# Nanobody mutations against an Anaerotruncus M23 domain protein

The target was a peptidase M23 domain-containing protein from Anaerotruncus.

Target sequence: MSQRLTLPFKDMCITAGYKHPQYLKEWGWPHYGVDCYDPNTHDVLALGDGEVIVAGQDGPTLTGKLSRLGMVTVLVYRDVLCNDGKVRDLTARTYHHASVKIKAGDKVRRGQVIAQYGNTGANTSGPHLHIELDTDTKYPTLAPGVSVTASNRIINTQAEYAKAGGLSDSTINPAKVWFVGDGQSIAGAVGSWCAQSDLAVPKLLGETQEQPDYKVMYEDLKDRYERLHSGLEALLK

Starting nanobody, numbered sequentially along the chain: DVQLQESGGGLVQAGGSLRLSCAASGSLSDMNSVGWWRQAPGKEREFVARIKLNGDIELADSVKGRFTISIDSAENTLALQMNRLKPEDTAVYYCFAFDFDPYWGQGTQVTVSS

Computed backbone of the complex, before any changes:
């Protein structure tokens, strides 16, 4: 039976969305994930039932460069019914944790606390999580190629990436995958690189739904839009 | 943590050339994007040139044909060759690296006199 994934946070606040055009223009590099935080906790949640591939300090590259990703997790979730109606196996890579609570070979359940997000490995303007979803589960530690000449940028070496055939960008927009679980919320930070499409995430209604309920997804989007509008009005006053 | 240090700035007459250099504590050729930005007095910082991880080079329209950007892998330095300089090129020039986050040098002054 297919599973559905939920958010990595109870109260998710997006600061930079997947492949946002202003991110690319500013940095000259695609944003292959979502940058986010939770204003109320540092707990990072497992998205679903999965297997831990990597948990800990990201290792050096083939050239000996120290990883800038800090404390990382790499998990595989299988048989995922995404909110676009497709079933996929997915890799989830998360970066910049202050600590991790899991180890390689562990099994996790949806909503299990797997880490505390932090500011490790990267020079960020403050604590946050970067999360990438990837349809490649054969090489879960290989980050997406930035181009046709892609190189290892996360955990594994260029030699391992070359053996894998120099895989192209197999990342997927998390907004097409996950659901807003019971007691969770999703919003964009004011003035951030968060598009409305990043927030177009349906609510998860019970564990027995195998296909999106478009009426429920519409009502959820409408509700989230109204919350964003109210939050913006409060900041402007 | 990537440390960046610019050098090669100074005073030059219009039509002249300068070569800026940026030394880095991490491997420049492994970074997602490396490049140069500049800030003229009273203006916002603006993009000048970059090299992406795949080797693609981007130049601002205002410097195309005059500026060349390169990496010296042996010395691990980023260079900006600036030719046919104009008074409008007067600015503080910042070395820039992006590797999942932005990193900035402290800047080097370039002044082009008429």
């Amino acid at each position: 039976m297919s599973q559905r994934l939920t958010l990595p946070f109870k109260d998710m606040c997006i600061t930079a969305g997947y492949k946002h055009p202003q991110y690319l223009k500013e940095w000259g590099w695609p944003h292959y994930g979502v940058d986010c935080y939770d204003p109320n906790t540092h707990d990072v949640l497992a998205l679903g039932d999965g297997e831990v591939i990597v948990a800990g300090q990201d290792g050096p590259t083939l050239t000996g460069k120290l990883s800038r990703l800090g404390m990382v997790t790499v998990l595989v979730y299988r048989d995922v019914l995404c909110n676009d109606g497709k079933v996929r196996d997915l890799t989830a890579r998360t970066y910049h944790h202050a600590s991790v609570k899991i180890k390689a070979g562990d099994k996790v359940r949806r909503g299990q606390v797997i880490a505390q997000y932090g500011n490790t490995g990267a020079n960020t303007s403050g604590p946050h999580l970067h999360i990438e979803l990837d349809t490649d589960t054969k090489y879960p530690t290989l980050a997406p190629g930035v181009s046709v000449t892609a190189s290892n940028r996360i955990i594994n070496t260029q030699a391992e990436y070359a053996k894998a055939g120099g895989l192209s960008d197999s990342t997927i927009n998390p907004a097409k995958v996950w659901f807003v679980g019971d007691g969770q919320s999703i919003a964009g930070a004011v003035g951030s690189w968060c598009a409305q499409s990043d927030l177009a995430v349906p609510k998860l209604l019970g564990e027995t739904q195998e296909q999106p309920d478009y009426k429920v997804m519409y009502e959820d989007l409408k509700d989230r839009y109204e919350r964003l509008h109210s939050g913006l009005e409060a900041l402007l006053k | 943590d990537v440390q960046l240090q610019e050098s090669g700035g100074g005073l030059v007459q219009a039509g002249g050339s300068l070569r800026l250099s940026c030394a880095a504590s991490g491997s420049l050729s492994d970074m997602n994007s490396v490049g140069w930005w500049r800030q003229a007095p009273g203006k916002e910082r603006e993009f000048v040139a970059r090299i992406k991880l795949n080797g693609d080079i981007e130049l601002a329209d205002s410097v195309k044909g005059r500026f060349t950007i390169s990496i010296d892998s042996a010395e691990n330095t980023l260079a900006l060759q600036m030719n046919r300089l104009k008074p409008e090129d007067t600015a503080v020039y910042y070395c820039f690296a992006f590797d999942f986050d932005p990193y900035w040098g402290q800047g080097t002054q370039v002044t082009v006199s008429s």

All structures and outcomes described here were predicted by computer, and none came from a binding experiment.

## CDR1 and CDR2 around target W29

The first mutant, N32->K in CDR1, was level with the starting design by the score. Asparagine had rested against target W29. Lysine kept that contact and added a hydrogen bond to the backbone of target G145, while the nanobody shifted its position. The new bond brought no net gain, and the mutation was not kept.

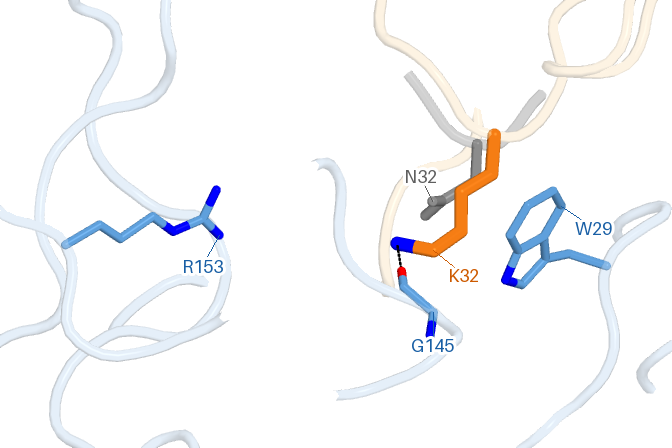
N32->K beside target W29, G145 and R153, with the old side chain in gray, the new one in orange and target residues in blue. Here and below, any dashes link polar atoms that lie close in one sampled model; some don't hold up in repeat predictions, and the text doesn't count them.

N54->D, in CDR2, was neither favored nor disfavored by the calculation. Neither side chain made lasting contact with the target, which may be why the added charge mattered little. The pose moved and binder Y103 lost contact with target R68. The starting design was retained.

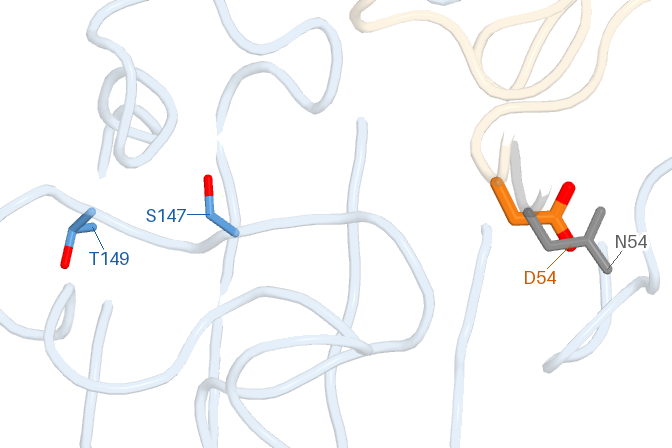
N54->D, shown with target S147 and T149.

The L53->V mutant also scored about the same as the starting design and was set aside. Valine lay against target W29 as leucine had, suggesting that a shorter hydrophobic side chain was enough to meet the ring.

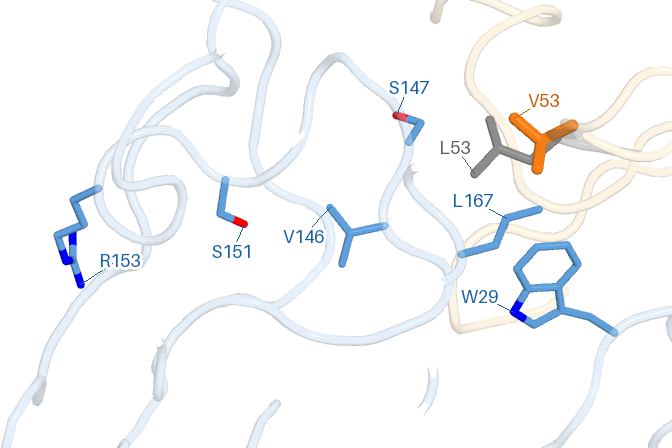
L53->V with target residues including W29, V146 and L167.

A mutant combining M31->F, N32->K, S33->V and N54->D was superior by the score and became the best design so far. Binder F31 lay against target R68, whereas methionine had found no stable partner. Binder K32 retained the contact with target W29 and hydrogen-bonded to the backbone of target N156. At binder position 33, serine's hydrogen bond to the backbone of target W27 gave way to valine packing against target G28 and W29. Binder D54 formed no lasting contact, the pose shifted, and binder Y103 parted from target R68.

An aromatic ring can stack on arginine, and valine suits the nonpolar face of tryptophan, so better packing plausibly contributed. N32->K and N54->D had each been neutral alone, but the gain could not be assigned among M31->F, S33->V and a joint effect. All four mutations were carried forward.

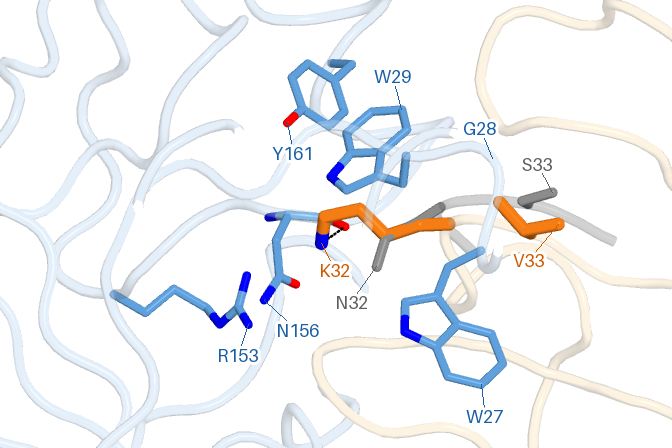
N32->K and S33->V with target residues including W27, G28, W29 and N156.

On this background, K32->I was disfavored by the calculation and was dropped. Isoleucine still touched target W29 but could not hydrogen-bond to the backbone of target N156. Elsewhere, binder V33 lost contact with target G28, and binder F100 gained contact with target V146. The contacts alone did not show which change was responsible.

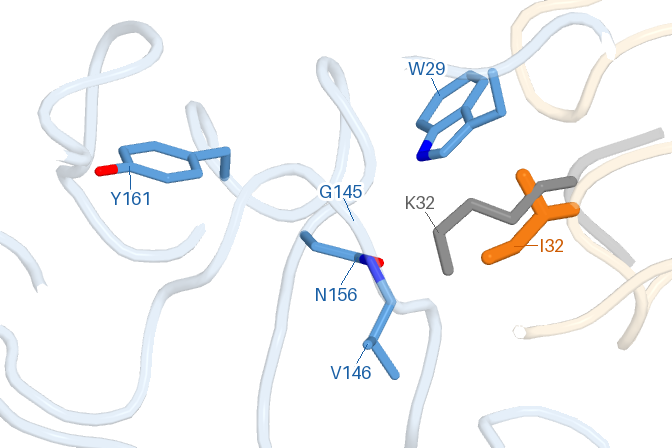
K32->I with target residues including W29, G145 and N156.

## The CDRs along target Y23 to W29 and nearby loops

Together, S27->R, D30->R, F98->W and D101->P gave a mutant far inferior by the score to the best design so far. It could not be placed reliably on the target, so only the earlier contacts could be interpreted. Binder F98 had nestled among target Y23, W27 and W29, and binder D30 had touched target T157. Binder S27 had only grazed target K65 and R68, as binder D101 had grazed target A122, S125 and H128.

Tryptophan may have crowded the aromatic cluster, arginine near target K65 and R68 may have been repelled, or proline may have distorted CDR3. These possibilities were not separated, and none of the mutations was kept.

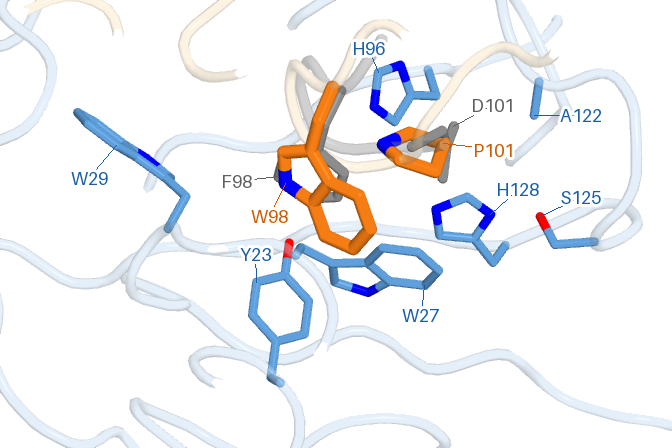
D101->P and F98->W overlaid on the earlier design's pose, with target residues including Y23, W27, W29, S125 and H128.

The single CDR3 mutation P102->F was strongly disfavored by the calculation and was discarded. Proline had sat against target W27, and the mutant yielded no dependable complex. A much larger ring may not have fitted there, or the loop may have needed proline's constrained backbone.

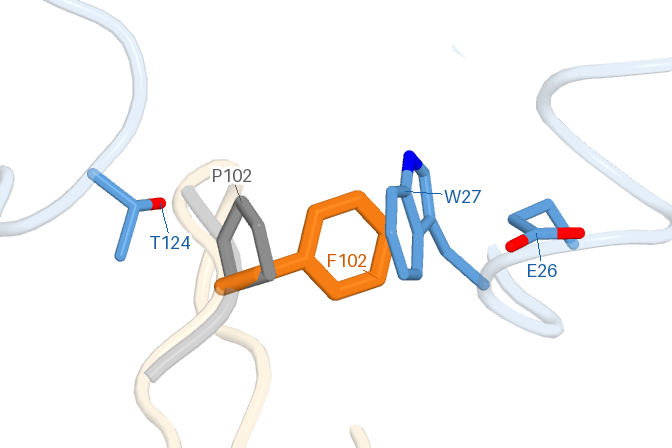
P102->F overlaid on the earlier design's pose, with target E26, W27 and T124.

The next mutant carried F31->H, K32->R, R50->N and F96->H, and by the score it was far inferior. Its position on the target was uncertain. Beforehand, binder F31 had contacted target R68, binder K32 had engaged target W29 and N156, and binder F96 had rested on target W27. Binder R50 had hydrogen-bonded to the backbone of target K25 and E26. The more polar histidines may have packed less well, and asparagine may have lacked arginine's reach, but no single cause was isolated. The set was rejected.

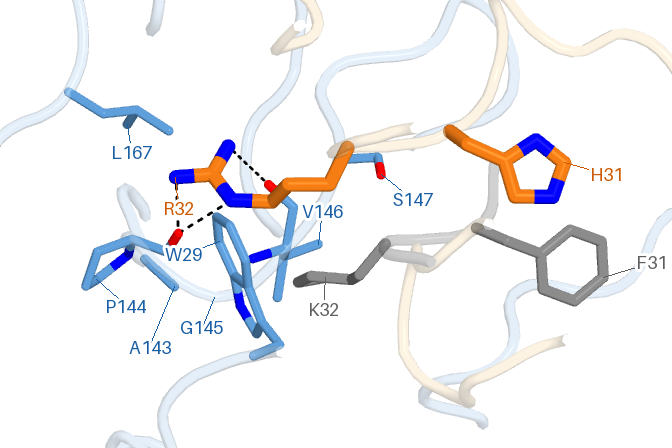
K32->R and F31->H with target residues including W29, P144, G145 and V146.

K32->L left the score essentially unchanged, so lysine stayed. Leucine lost the hydrogen bond to target N156 and lay against target W29 and G145. Binder D30 gained hydrogen bonds to target T61 and T63, and binder K52 gained contact with target W29. Lysine's hydrogen bond therefore appeared dispensable. The earlier penalty for isoleucine may instead have reflected its branching close to the backbone, or the absence of these compensating contacts.

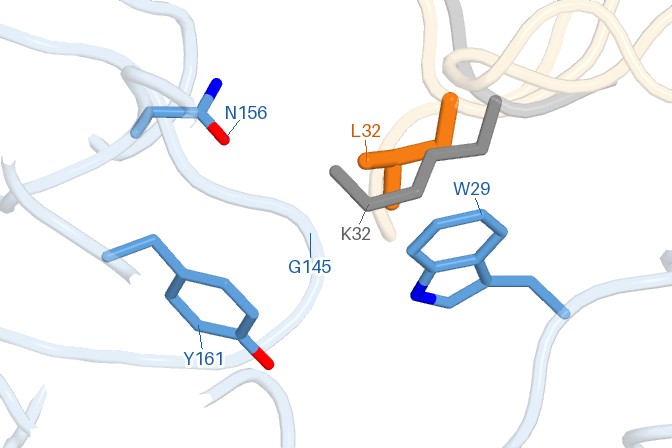
K32->L with target W29, G145, N156 and Y161.

With R50->T alone, the nanobody was heavily disfavored by the calculation, and arginine was retained. No reliable pose emerged. Arginine had touched target G28 and donated hydrogen bonds to the backbone of target K25 and E26, near the end of a helix. Exposed carbonyls at a helix end suit a long, positively charged donor, and threonine was probably too short to reach them. Losing this arginine could also have contributed to the result for the combination containing R50->N.

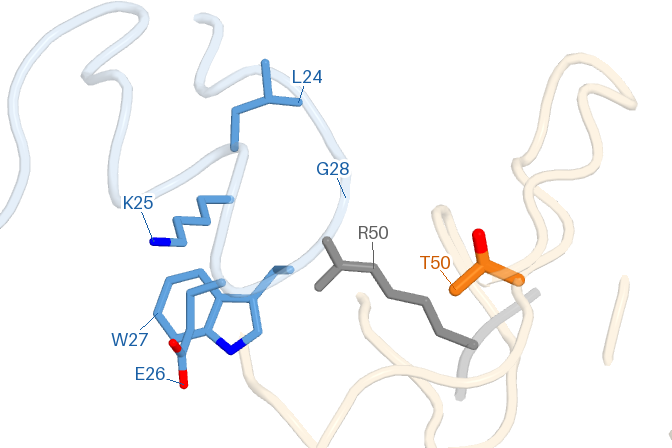
R50->T beside target L24 through G28.

## CDR3 and its neighbors, from target W29 to R68 and E132

F100->Y was favored by the calculation, making this mutant the best design so far. Phenylalanine had packed against target L69, Y95 and H130. Tyrosine preserved those contacts, reached target V146 and formed a hydrogen bond to target E132. The likely advantage was that the ring still occupied the site while its hydroxyl supplied a donor for the carboxylate. Later mutants were built on this design.

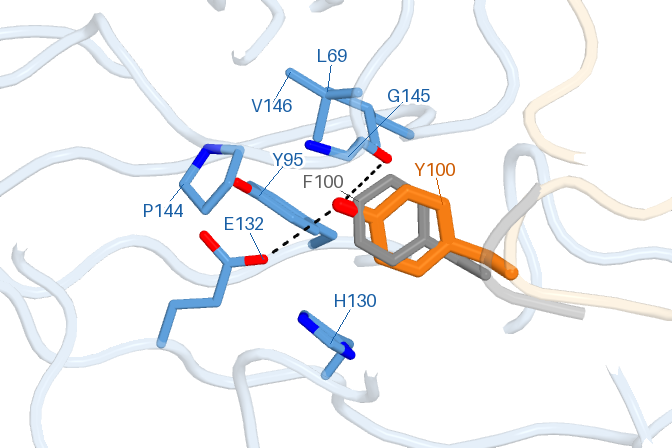
F100->Y with target residues including L69, Y95, H130, E132 and V146.

Combining V33->I, L53->Y, F98->L and D99->Y produced a mutant that was far inferior by the score and was not kept. It had no trustworthy pose. Previously, binder V33, L53 and F98 had all converged on target W29, with F98 also touching target Y23 and W27. Binder D99 had formed a salt bridge with target R68. Extra bulk around target W29, loss of the phenylalanine ring and loss of the charge pair were all possible causes.

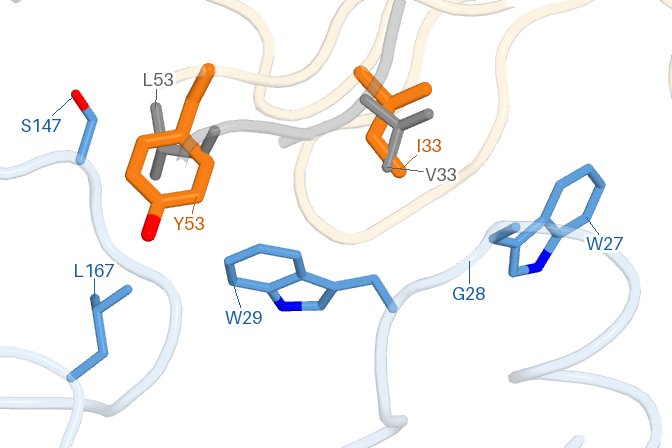
L53->Y and V33->I with target residues including W27, G28 and W29.

Made alone, D99->Y was inferior by the score, and aspartate was kept. Tyrosine remained against target R68 and also touched target L69 and V146, but the salt bridge was gone. Broader packing apparently did not make up for the lost charge pairing. The drop was smaller than in the preceding combination, suggesting that the other mutations there had added to the cost.

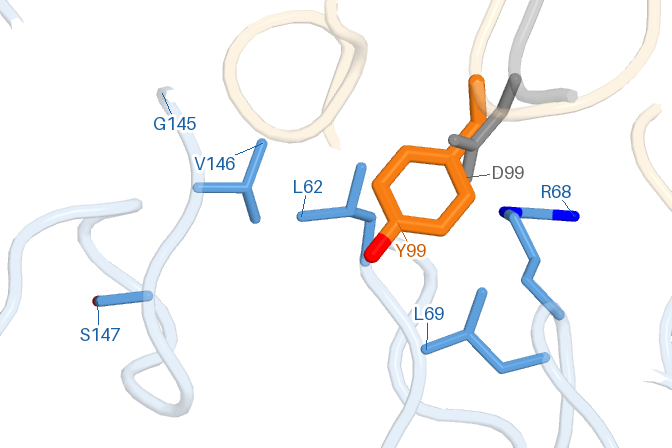
D99->Y with target residues including R68, L69 and V146.

The mutant bearing K52->Y, L53->V, F96->L and D101->I was strongly disfavored by the calculation and was discarded. Its placement was too uncertain to read contacts from. In the best design so far, binder K52 hydrogen-bonded to the backbone of target G28, while binder L53 and F96 touched target W29 and W27, respectively. Binder D101 lay against target A122 and hydrogen-bonded to target S125 and the backbone of target N123 and T124.

An isoleucine side chain could not supply that polar network, although the mutations at binder positions 52 and 96 may have mattered as much. L53->V was a less likely cause, having been neutral in the starting design.

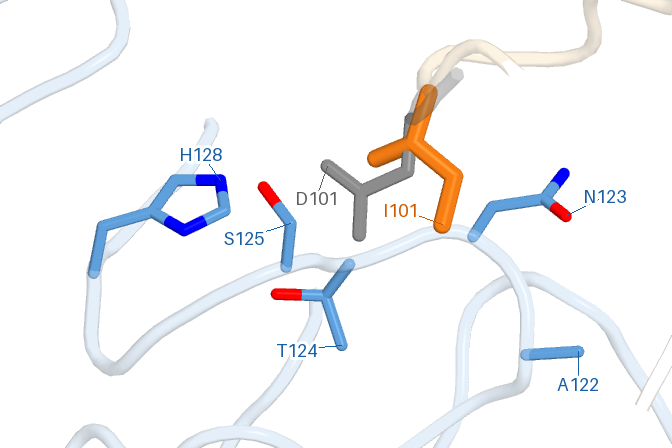
D101->I with target A122, N123, T124, S125 and H128.

Y100->S proved inferior by the score, and tyrosine stayed. Serine lost the packing against target L69, Y95, H130 and V146, along with the hydrogen bond to target E132. In a shifted pose, it only brushed target Y23, R68 and H96. A hydroxyl seemed useful here only when a ring filled the site and held it within reach of the glutamate.

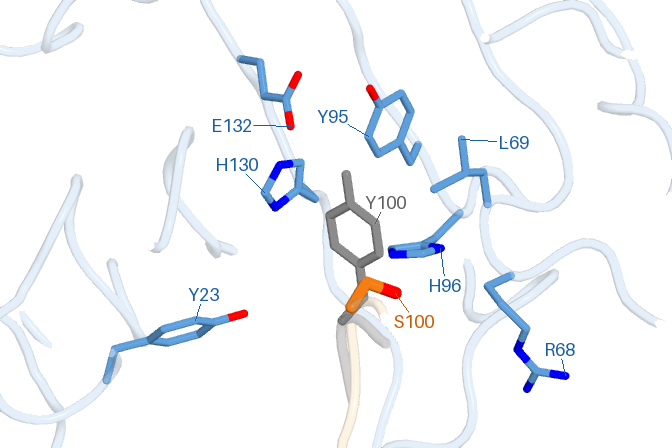
Y100->S with target residues including L69, Y95, H130 and E132.

## The whole interface

The best design overall carried M31->F, N32->K, S33->V, N54->D and F100->Y. It was far superior to the starting design by the score, and its interface was predicted with moderate confidence.

Final sequence: DVQLQESGGGLVQAGGSLRLSCAASGSLSDFKVVGWWRQAPGKEREFVARIKLDGDIELADSVKGRFTISIDSAENTLALQMNRLKPEDTAVYYCFAFDYDPYWGQGTQVTVSS

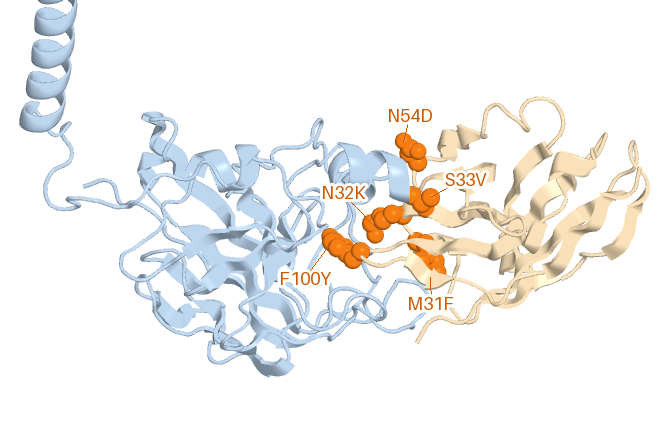
The final complex, with the target in pale blue, the binder in pale orange and side chains that differ from the start as orange spheres.

The predictions favored a binder that surrounded target Y23, W27 and W29 with nonpolar side chains, here V33, L53, F96, F98 and P102, and reached the backbone of target K25 and E26 with the long, cationic R50. They also favored a negative charge at binder position 99, opposite target R68, and an aromatic ring at position 100, preferably tyrosine for its hydrogen bond to target E132.

Single mutations gave the clearest support for binder R50, D99, Y100 and P102. The case for a ring at binder position 31, a compact hydrophobic residue at 33 and a hydrogen-bond acceptor at 101 rested on modelled contacts and combined mutants. Binder position 53 tolerated valine, 54 tolerated aspartate, and 32 tolerated asparagine, lysine or leucine, although isoleucine was disfavored. Above all, the predictions argued against shortening binder R50, putting a bulky ring in place of P102, trading the charge of D99 for packing, or removing the ring of Y100.